# Substitutions in a minibinder against a nuclear transport factor 2 family protein

The target is a nuclear transport factor 2 family protein from *Pseudomonas thermotolerans*.

Target sequence: MSPMQLISETLKRLGRLHALALEEFGAAFAADYRQCVDGVELDRAGFLRHLEALRAATRYLEVRILAAASEGGQVFTHHLVEVEKTDGHRARVEVLARFQVADGLIRRCDELTRLLAGSAADRDLGSRC

Starting binder sequence: GLSLREFERLMYRQLRGADRLFRALLRQLRRMTRRGDRGARRIFRAARRHQPHYREFRRDFDRMMRRLLRRERRR

Here is the predicted structure of the unmutated complex.
């Protein structure tokens, strides 16, 4: 599986967060995985806890890949994350991401996010644990 | 928690890190765009549109921190 294919499939699975087996999903990430979202860093366990928190706070999550490109083991994406929170309010986040892939595993993801719709309380949706 | 100065140092370290990442992304995507990668071009254009919003956030944060530090100076 190419780095591009791995990231595309990973983001599609993330869009199915409410049906996702997080232990199995976590196997796609290196044990020393680091994620940086707007300067906030998470390790692999922190990232998985973030996904648990996001699943608990939302009824629905959708990921739309708008553009992707790869160079070597790096994959760049421009994607949207749309959520409906448990109270029925919606938020939409624009994401610019760079993934680093090695040995068939995701080793790092660096994200810059911009809240397009929602309240100020939604600014940490991408890093909330 | 953190004192105001500790919070300031942490937040500026994170903002500098995000700024370095943003510049690295633009440089790499520009190079890929020049080689004809259409996906990279779309991402590069989106990143260019993101840049003014990031700069505005940074300026607003700077103003907020200056105001807060002036108030605490009398402690």
């Amino acid at each position: 599986m190419s780095p591009m294919q791995l990231i595309s499939e990973t983001l599609k699975r993330l869009g199915r967060l409410h049906a996702l087996a997080l232990e199995e999903f976590g196997a796609a990430f290196a044990a020393d995985y680091r994620q940086c979202v707007d300067g906030v860093e998470l390790d692999r366990a922190g990232f998985l806890r973030h996904l648990e928190a996001l699943r608990a706070a939302t009824r629905y999550l959708e990921v739309r890949i708008l553009a992707a490109a790869s160079e070597g083991g790096q994959v760049f994406t421009h994607h949207l994350v749309e959520v409906e929170k448990t109270d029925g309010h919606r938020a939409r986040v624009e994401v610019l991401a760079r993934f680093q892939v090695a040995d068939g595993l995701i080793r790092r993801c660096d994200e810059l996010t911009r809240l397009l719709a929602g309240s100020a309380a939604d600014r940490d949706l991408g890093s909330r644990c | 928690g953190l004192s105001l100065r500790e919070f300031e140092r942490l937040m500026y370290r994170q903002l500098r890190g995000a700024d370095r990442l943003f510049r690295a992304l633009l440089r790499q995507l520009r190079r890929m765009t020049r080689r004809g990668d259409r996906g990279a071009r779309r991402i590069f254009r989106a990143a260019r549109r993101h840049q003014p919003h990031y700069r505005e956030f940074r300026r607003d944060f700077d103003r907020m921190m200056r105001r807060l530090l002036r108030r605490e100076r009398r402690r």

All structures and binding effects described here are computed predictions, not experimental measurements.

## Round 1

Relative to the starting design, changing binder Ala24 to Glu is predicted to strengthen the association with the target. The starting binder has no reliable placement, whereas the variant docks with Glu24, on its first helix, in a salt bridge with target Arg98. Alanine cannot form this charge pair, which plausibly helps fix the helix in position. The variant becomes the working design.

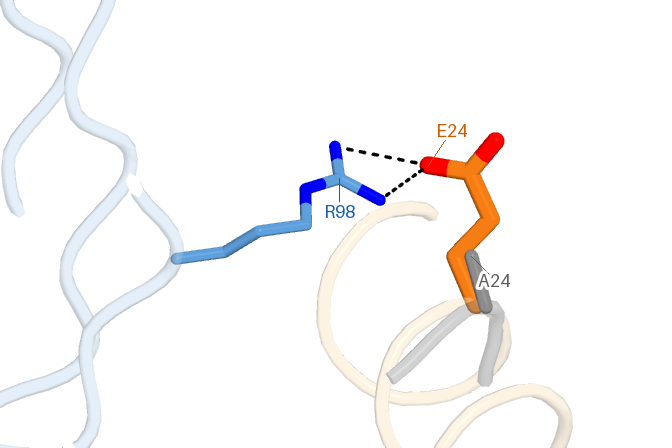
Binder Ala24 to Glu beside target Arg98, with the old side chain in gray, the new one in orange and the target in blue. Here and below, any dashes link polar atoms that lie close in one sampled model; only those that persist from model to model count as bonds in the text.

## Round 2

For the His50 to Tyr variant, predicted affinity falls relative to the working design. His50, on the binder's second helix, hydrogen bonds to target Glu94 and rests against target Leu96 and Arg114. With tyrosine, the binding mode becomes uncertain, perhaps because the larger rigid ring fits poorly among these residues. His50 stays.

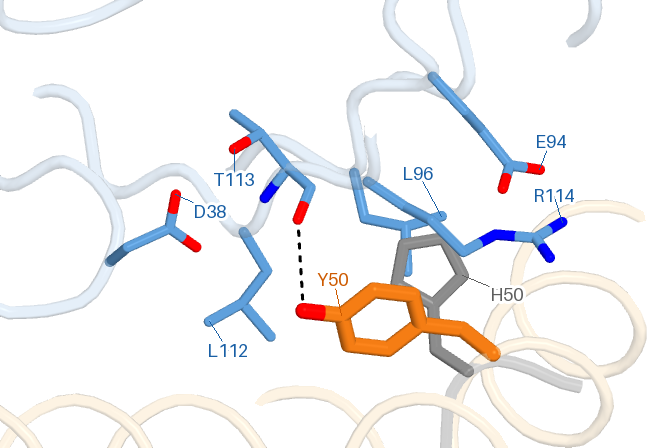
Binder His50 to Tyr, with target residues including Glu94, Leu96 and Arg114.

## Round 3

Against the working design, the variant combining Leu25 to Glu, Met32 to Thr and Gly39 to Phe loses on predicted affinity. On the binder's first helix, Leu25 lies against target Phe76 and Arg98, while Met32 covers target Ala69, Ser70, Glu71 and Phe76. Gly39, on the second helix, grazes target Ala67 through Ala69.

The variant docks differently: Glu25 pairs with target Arg123, and neither Thr32 nor Phe39 keeps a consistent contact. Lost nonpolar packing around target Phe76 is a likely cause, though the three effects cannot be separated. None is kept.

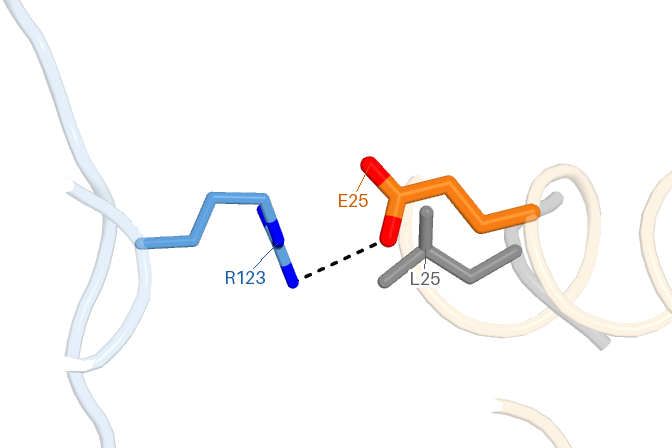
Binder Leu25 to Glu near target Arg123, with the old binder overlaid on the new pose.

## Round 4

With Glu24 to Gln in the binder, modelled binding appears diminished compared with the working design. Glutamine still reaches target Arg98, but a hydrogen bond replaces the salt bridge. Since the two side chains are similar in size, the negative charge seems to be what matters. Glu24 is retained.

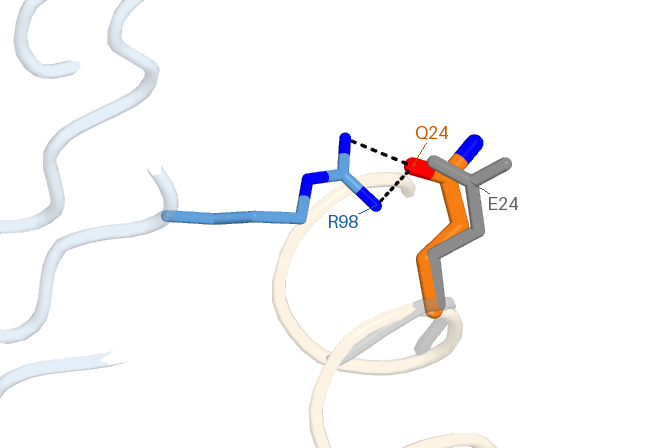
Binder Glu24 to Gln beside target Arg98.

## Round 5

Once binder Gln14 is changed to Arg, binding is expected to decrease relative to the working design. Gln14, on the first helix, sits against Gly39 in a target loop, and the arginine variant cannot be placed reliably. A longer, charged side chain may suit this loop poorly, but the contacts offer no clear explanation. Gln14 stays.

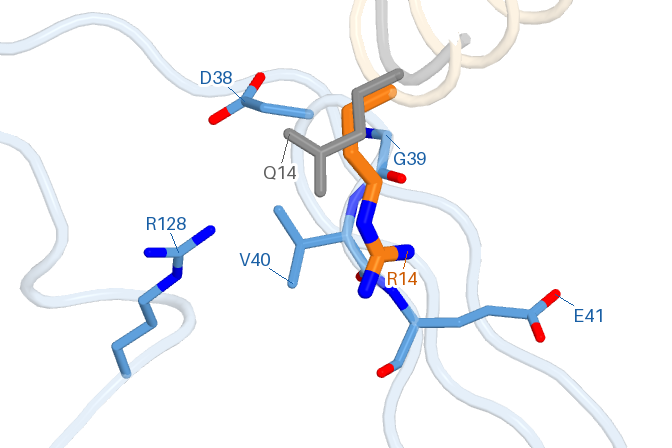
Binder Gln14 to Arg, overlaid on the earlier pose, with target residues including Asp38, Gly39 and Val40.

## Round 6

Relative to the working design, Leu25 to Val, Gln28 to Ser and Arg31 to Gln together are predicted to weaken the association greatly. All lie on the binder's first helix. Leu25 and Gln28 both contact target Phe76, Gln28 also hydrogen bonds to target Gln74 and Arg98, and Arg31 forms a salt bridge with target Glu71.

The variant has no well-defined binding mode. Shorter side chains and a lost charge probably undo these interactions, although no single substitution can be blamed. The set is dropped.

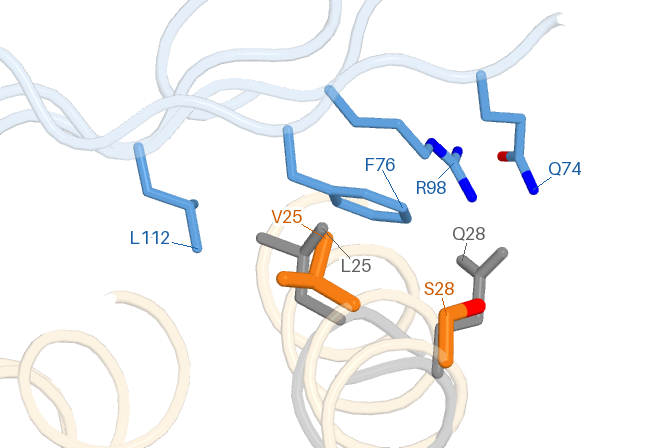
Binder Leu25 to Val and Gln28 to Ser, with target Gln74, Phe76, Arg98 and Leu112.

## Round 7

For the Ile43 to Ser variant, computed affinity falls far below that of the working design. Ile43, on the binder's second helix, nestles against target strand residues Ala67, Ala68, Phe76, Thr77 and His78. With serine, no dependable complex emerges. A small polar side chain presumably leaves this largely nonpolar patch unfilled, and Ile43 stays.

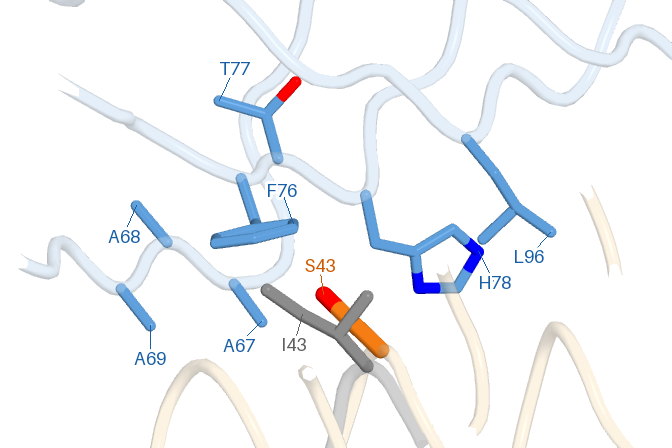
Binder Ile43 to Ser, overlaid on the earlier pose, with target residues including Ala67, Phe76 and His78.

## Round 8

Against the working design, the His50 to Arg variant loses heavily on predicted affinity. It gives up the histidine that bonds to target Glu94, and its docking becomes uncertain. Arginine could in principle pair with that glutamate, but placing a bulky positive group beside target Leu96 and Arg114 may cost more than it gains. The substitution is discarded.

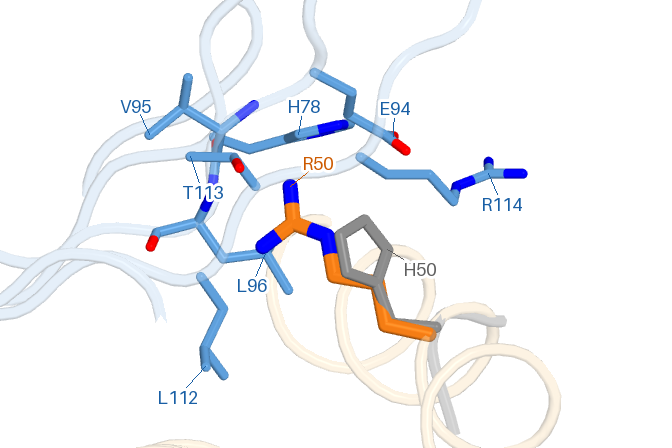
Binder His50 to Arg, overlaid on the earlier pose, with target residues including Glu94, Leu96 and Arg114.

## Round 9

With Glu24 to Pro in the binder, predicted binding appears sharply diminished compared with the working design. Target Arg98 loses its salt-bridge partner, and the binder no longer settles into a clear position. Proline also lacks a backbone amide hydrogen and may distort the first helix, which would explain a larger penalty than with glutamine. Glu24 remains.

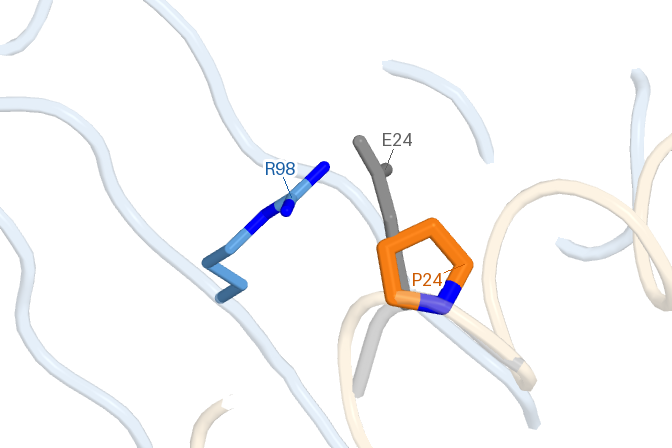
Binder Glu24 to Pro beside target Arg98.

## Round 10

Once binder Ile43 is changed to Leu, binding is expected to decrease steeply relative to the working design. Isoleucine fits against the target surface around Ala68, Phe76 and His78, while the leucine variant finds no reliable placement. Both residues are nonpolar and equal in size, so this site seems to depend on where the side chain branches. Ile43 is kept.

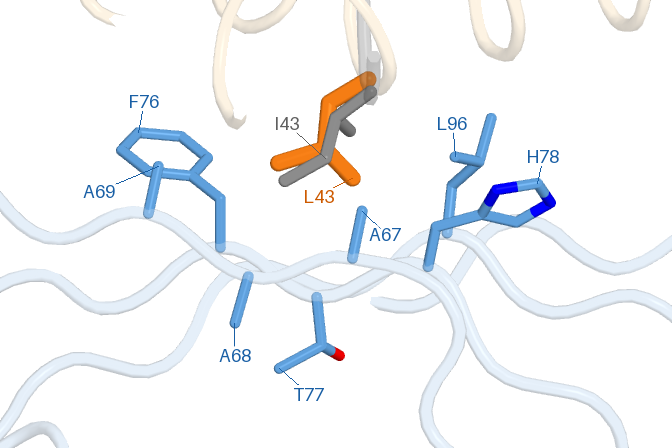
Binder Ile43 to Leu, with target residues including Ala68, Phe76 and His78.

## Round 11

Relative to the working design, Ala47 to Lys is predicted to weaken the association severely. Ala47, on the binder's second helix, only brushes target Leu96, yet lysine leaves the binding mode unresolved. The position may have little room for a long, charged side chain next to that nonpolar residue. Ala47 stays.

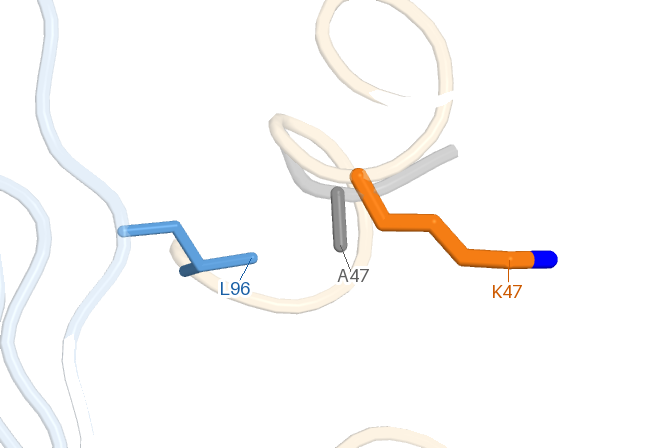
Binder Ala47 to Lys beside target Leu96.

## Round 12

For the His50 to Met variant, predicted affinity rises far above that of the working design. Methionine gives up the hydrogen bond to target Glu94 but packs against that residue, keeps contact with target Leu96 and Arg114, and extends to target Leu112 and Thr113. Binder Tyr54 also gains a hydrogen bond to the backbone of target Thr113.

A flexible, nonpolar side chain seems to follow this strand surface better than the rings of histidine and tyrosine or the charged arginine. Met50 joins Glu24 in the working design.

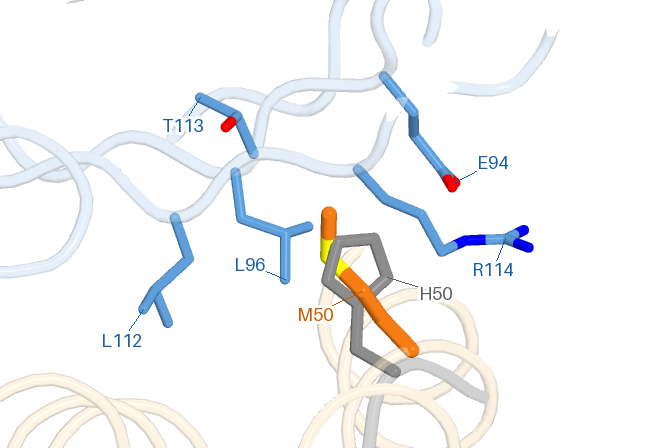
Binder His50 to Met, with target Glu94, Leu96, Leu112, Thr113 and Arg114.

## Round 13

Against the working design, the Phe22 to Tyr variant loses on modelled affinity. Either ring, on the binder's first helix, leans on target Leu112. Elsewhere, binder Ala18 gains packing against target Asp38, while binder Tyr54 loses its hydrogen bond to that aspartate. The added hydroxyl may shift its neighbours enough to trade a useful polar bond for a lesser contact. Phe22 is retained.

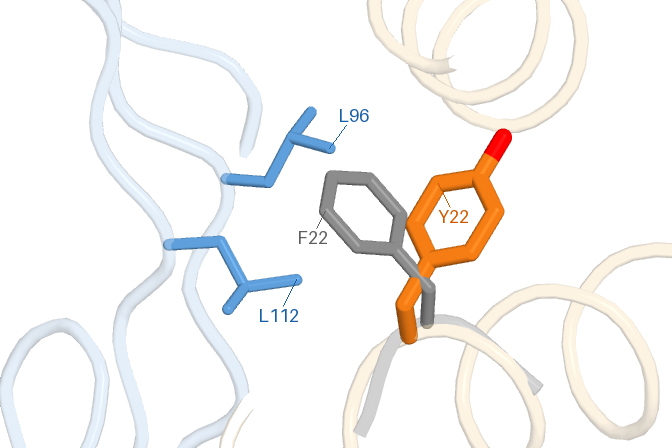
Binder Phe22 to Tyr, with target Leu96 and Leu112.

## Round 14

With Ala18 to Ser, Arg49 to Ile and Phe57 to Tyr in the binder, predicted binding appears enhanced over the working design. All three positions make only glancing contacts. On the first helix, Ser18 stays near target Leu112 and now also skims target Asp38 and Gly39. On the second, position 49 shifts from target His78 to Arg114, and position 57 remains near target Arg123.

Removing a positive charge near target Arg114 might help, but these light contacts neither explain the gain nor single out a substitution. All three enter the working design.

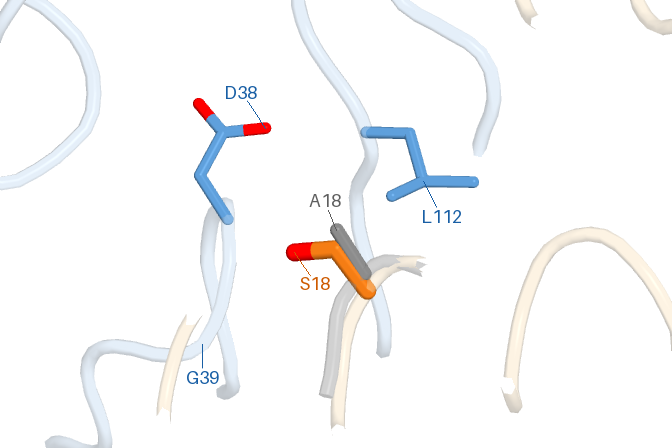
Binder Ala18 to Ser, with target Asp38, Gly39 and Leu112.

## Round 15

Once Gln14 to Arg, Leu21 to Asp and Tyr54 to Phe are combined, binding is expected to drop far below that of the working design. Before the change, binder Gln14 meets target Gly39, and binder Leu21 lies against target Asp110 and Leu112. Binder Tyr54 contacts the same leucine and hydrogen bonds to target Asp38 and the Thr113 backbone.

The variant's placement is uncertain. Asp21 would bring a negative charge beside target Asp110, Phe54 lacks the bonding hydroxyl, and Arg14 is unfavorable alone in round 5. Any of these could contribute, and none is kept.

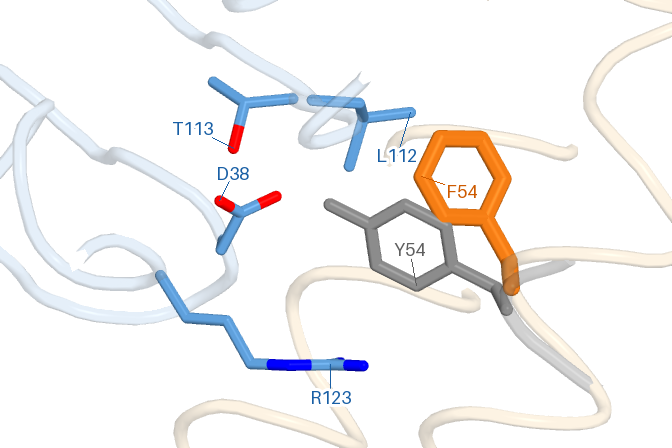
Binder Tyr54 to Phe, with target Asp38, Leu112, Thr113 and Arg123.

## Round 16

Relative to the working design, Gln28 to Tyr, Ile43 to Leu and Ile49 to Tyr together are predicted to weaken the association greatly. No clear docking survives the replacement of binder Gln28, which bonds to target Gln74 and Arg98, Ile43, which fits beside target Phe76, and Ile49, which grazes target Arg114. Round 10 suggests that Leu43 could suffice for the loss, so the effects of the tyrosines remain unknown. The working design is unchanged.

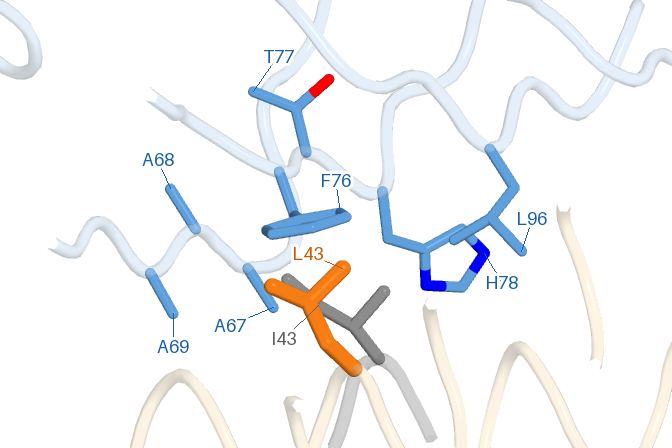
Binder Ile43 to Leu, with target residues including Ala67, Phe76 and His78.

## Round 17

For the Arg42 to Ala variant, predicted affinity stays about level with the working design. Arg42, on the binder's second helix, rests on target Ala67, which alanine only just reaches. That packing, with no salt bridge accompanying it, apparently contributes little. The working design keeps Arg42.

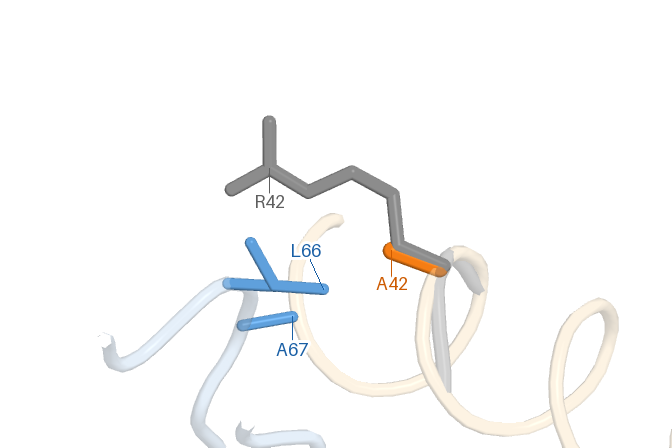
Binder Arg42 to Ala, with target Leu66 and Ala67.

## Round 18

Against the working design, the Gln14 to Asn variant roughly ties on computed affinity. The shorter amide preserves the binder's contact with target Gly39. This loop seems to accept either neutral amide more readily than arginine. Gln14 is retained.

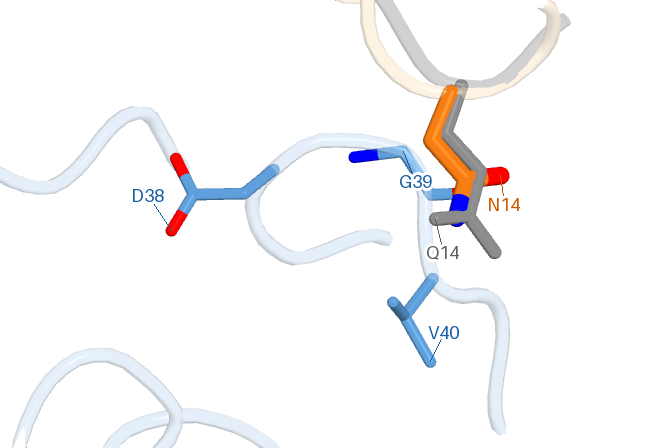
Binder Gln14 to Asn, with target Asp38, Gly39 and Val40.

## Round 19

With Gln14 to Tyr, Phe22 to Tyr and Tyr54 to Phe in the binder, modelled binding appears greatly diminished compared with the working design. Tyr14 keeps the contact with target Gly39 and adds target Val40, and binder positions 22 and 54 still lie against target Leu112. Phe54, however, cannot hydrogen bond to target Asp38 or the Thr113 backbone.

Losing those bonds is a plausible cause, but Tyr22 is unfavorable by itself in round 13 and Phe54 is never tested alone. The set is discarded.

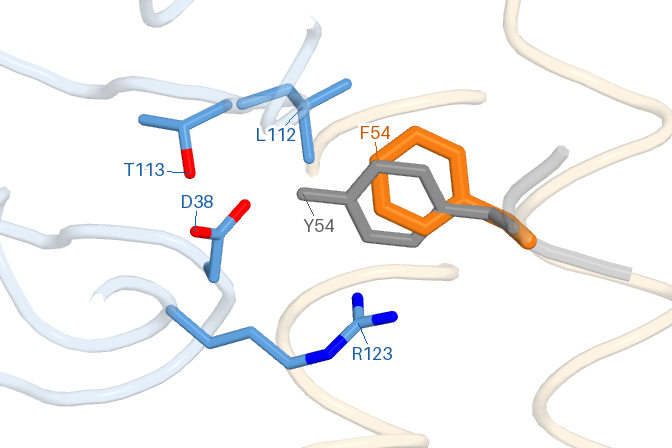
Binder Tyr54 to Phe, with target Asp38, Leu112, Thr113 and Arg123.

## The final design and what the target favors

The best design comes from round 14 and is predicted to bind far better than the start. It carries Ala18 to Ser, Ala24 to Glu, Arg49 to Ile, His50 to Met and Phe57 to Tyr.

Final binder sequence: GLSLREFERLMYRQLRGSDRLFRELLRQLRRMTRRGDRGARRIFRAARIMQPHYREYRRDFDRMMRRLLRRERRR

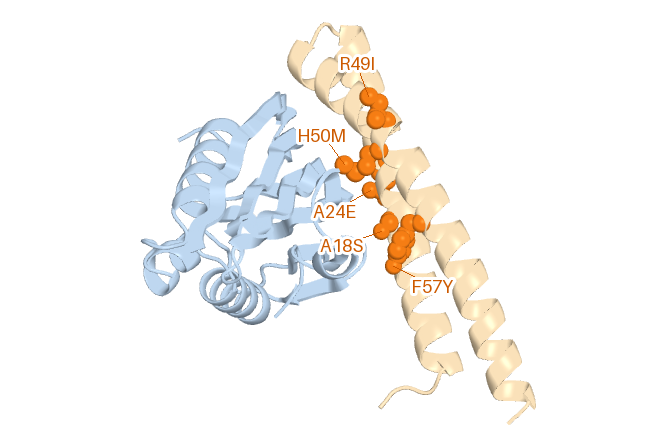
The whole final complex, with the target in pale blue, the binder in pale orange and the side chains that differ from the start as orange spheres.

On the binder's first helix, the predictions favor a negative charge at position 24, facing target Arg98. The preferred design pairs this with a nonpolar face: binder Leu21 and Phe22 meet target Leu112, and binder Leu25, Leu29 and Met32 gather around target Phe76. Binder Gln28 hydrogen bonds to target Gln74 and Arg98, and binder Arg31 and Arg35 form salt bridges with target Glu71. Most of these supporting residues are not tested individually.

On the second helix, the predictions favor the branched shape of isoleucine at 43, a small residue at 47 and flexible, nonpolar methionine at 50. Binder Ala46 adds packing against target His78, and binder His53 bonds to target Arg114. Less direct evidence supports tyrosine at 54, bonded to target Asp38 and the Thr113 backbone. Some latitude exists at binder position 42, which accepts alanine, and at 14 on the first helix, which accepts asparagine.

In the binder, the predictions disfavor arginine at 14, tyrosine at 22, a neutral residue or helix breaker at 24, serine or even leucine at 43, lysine at 47, and tyrosine or arginine at 50. They also disfavor the tested combinations that shorten the first helix's nonpolar side chains or replace them with acidic ones.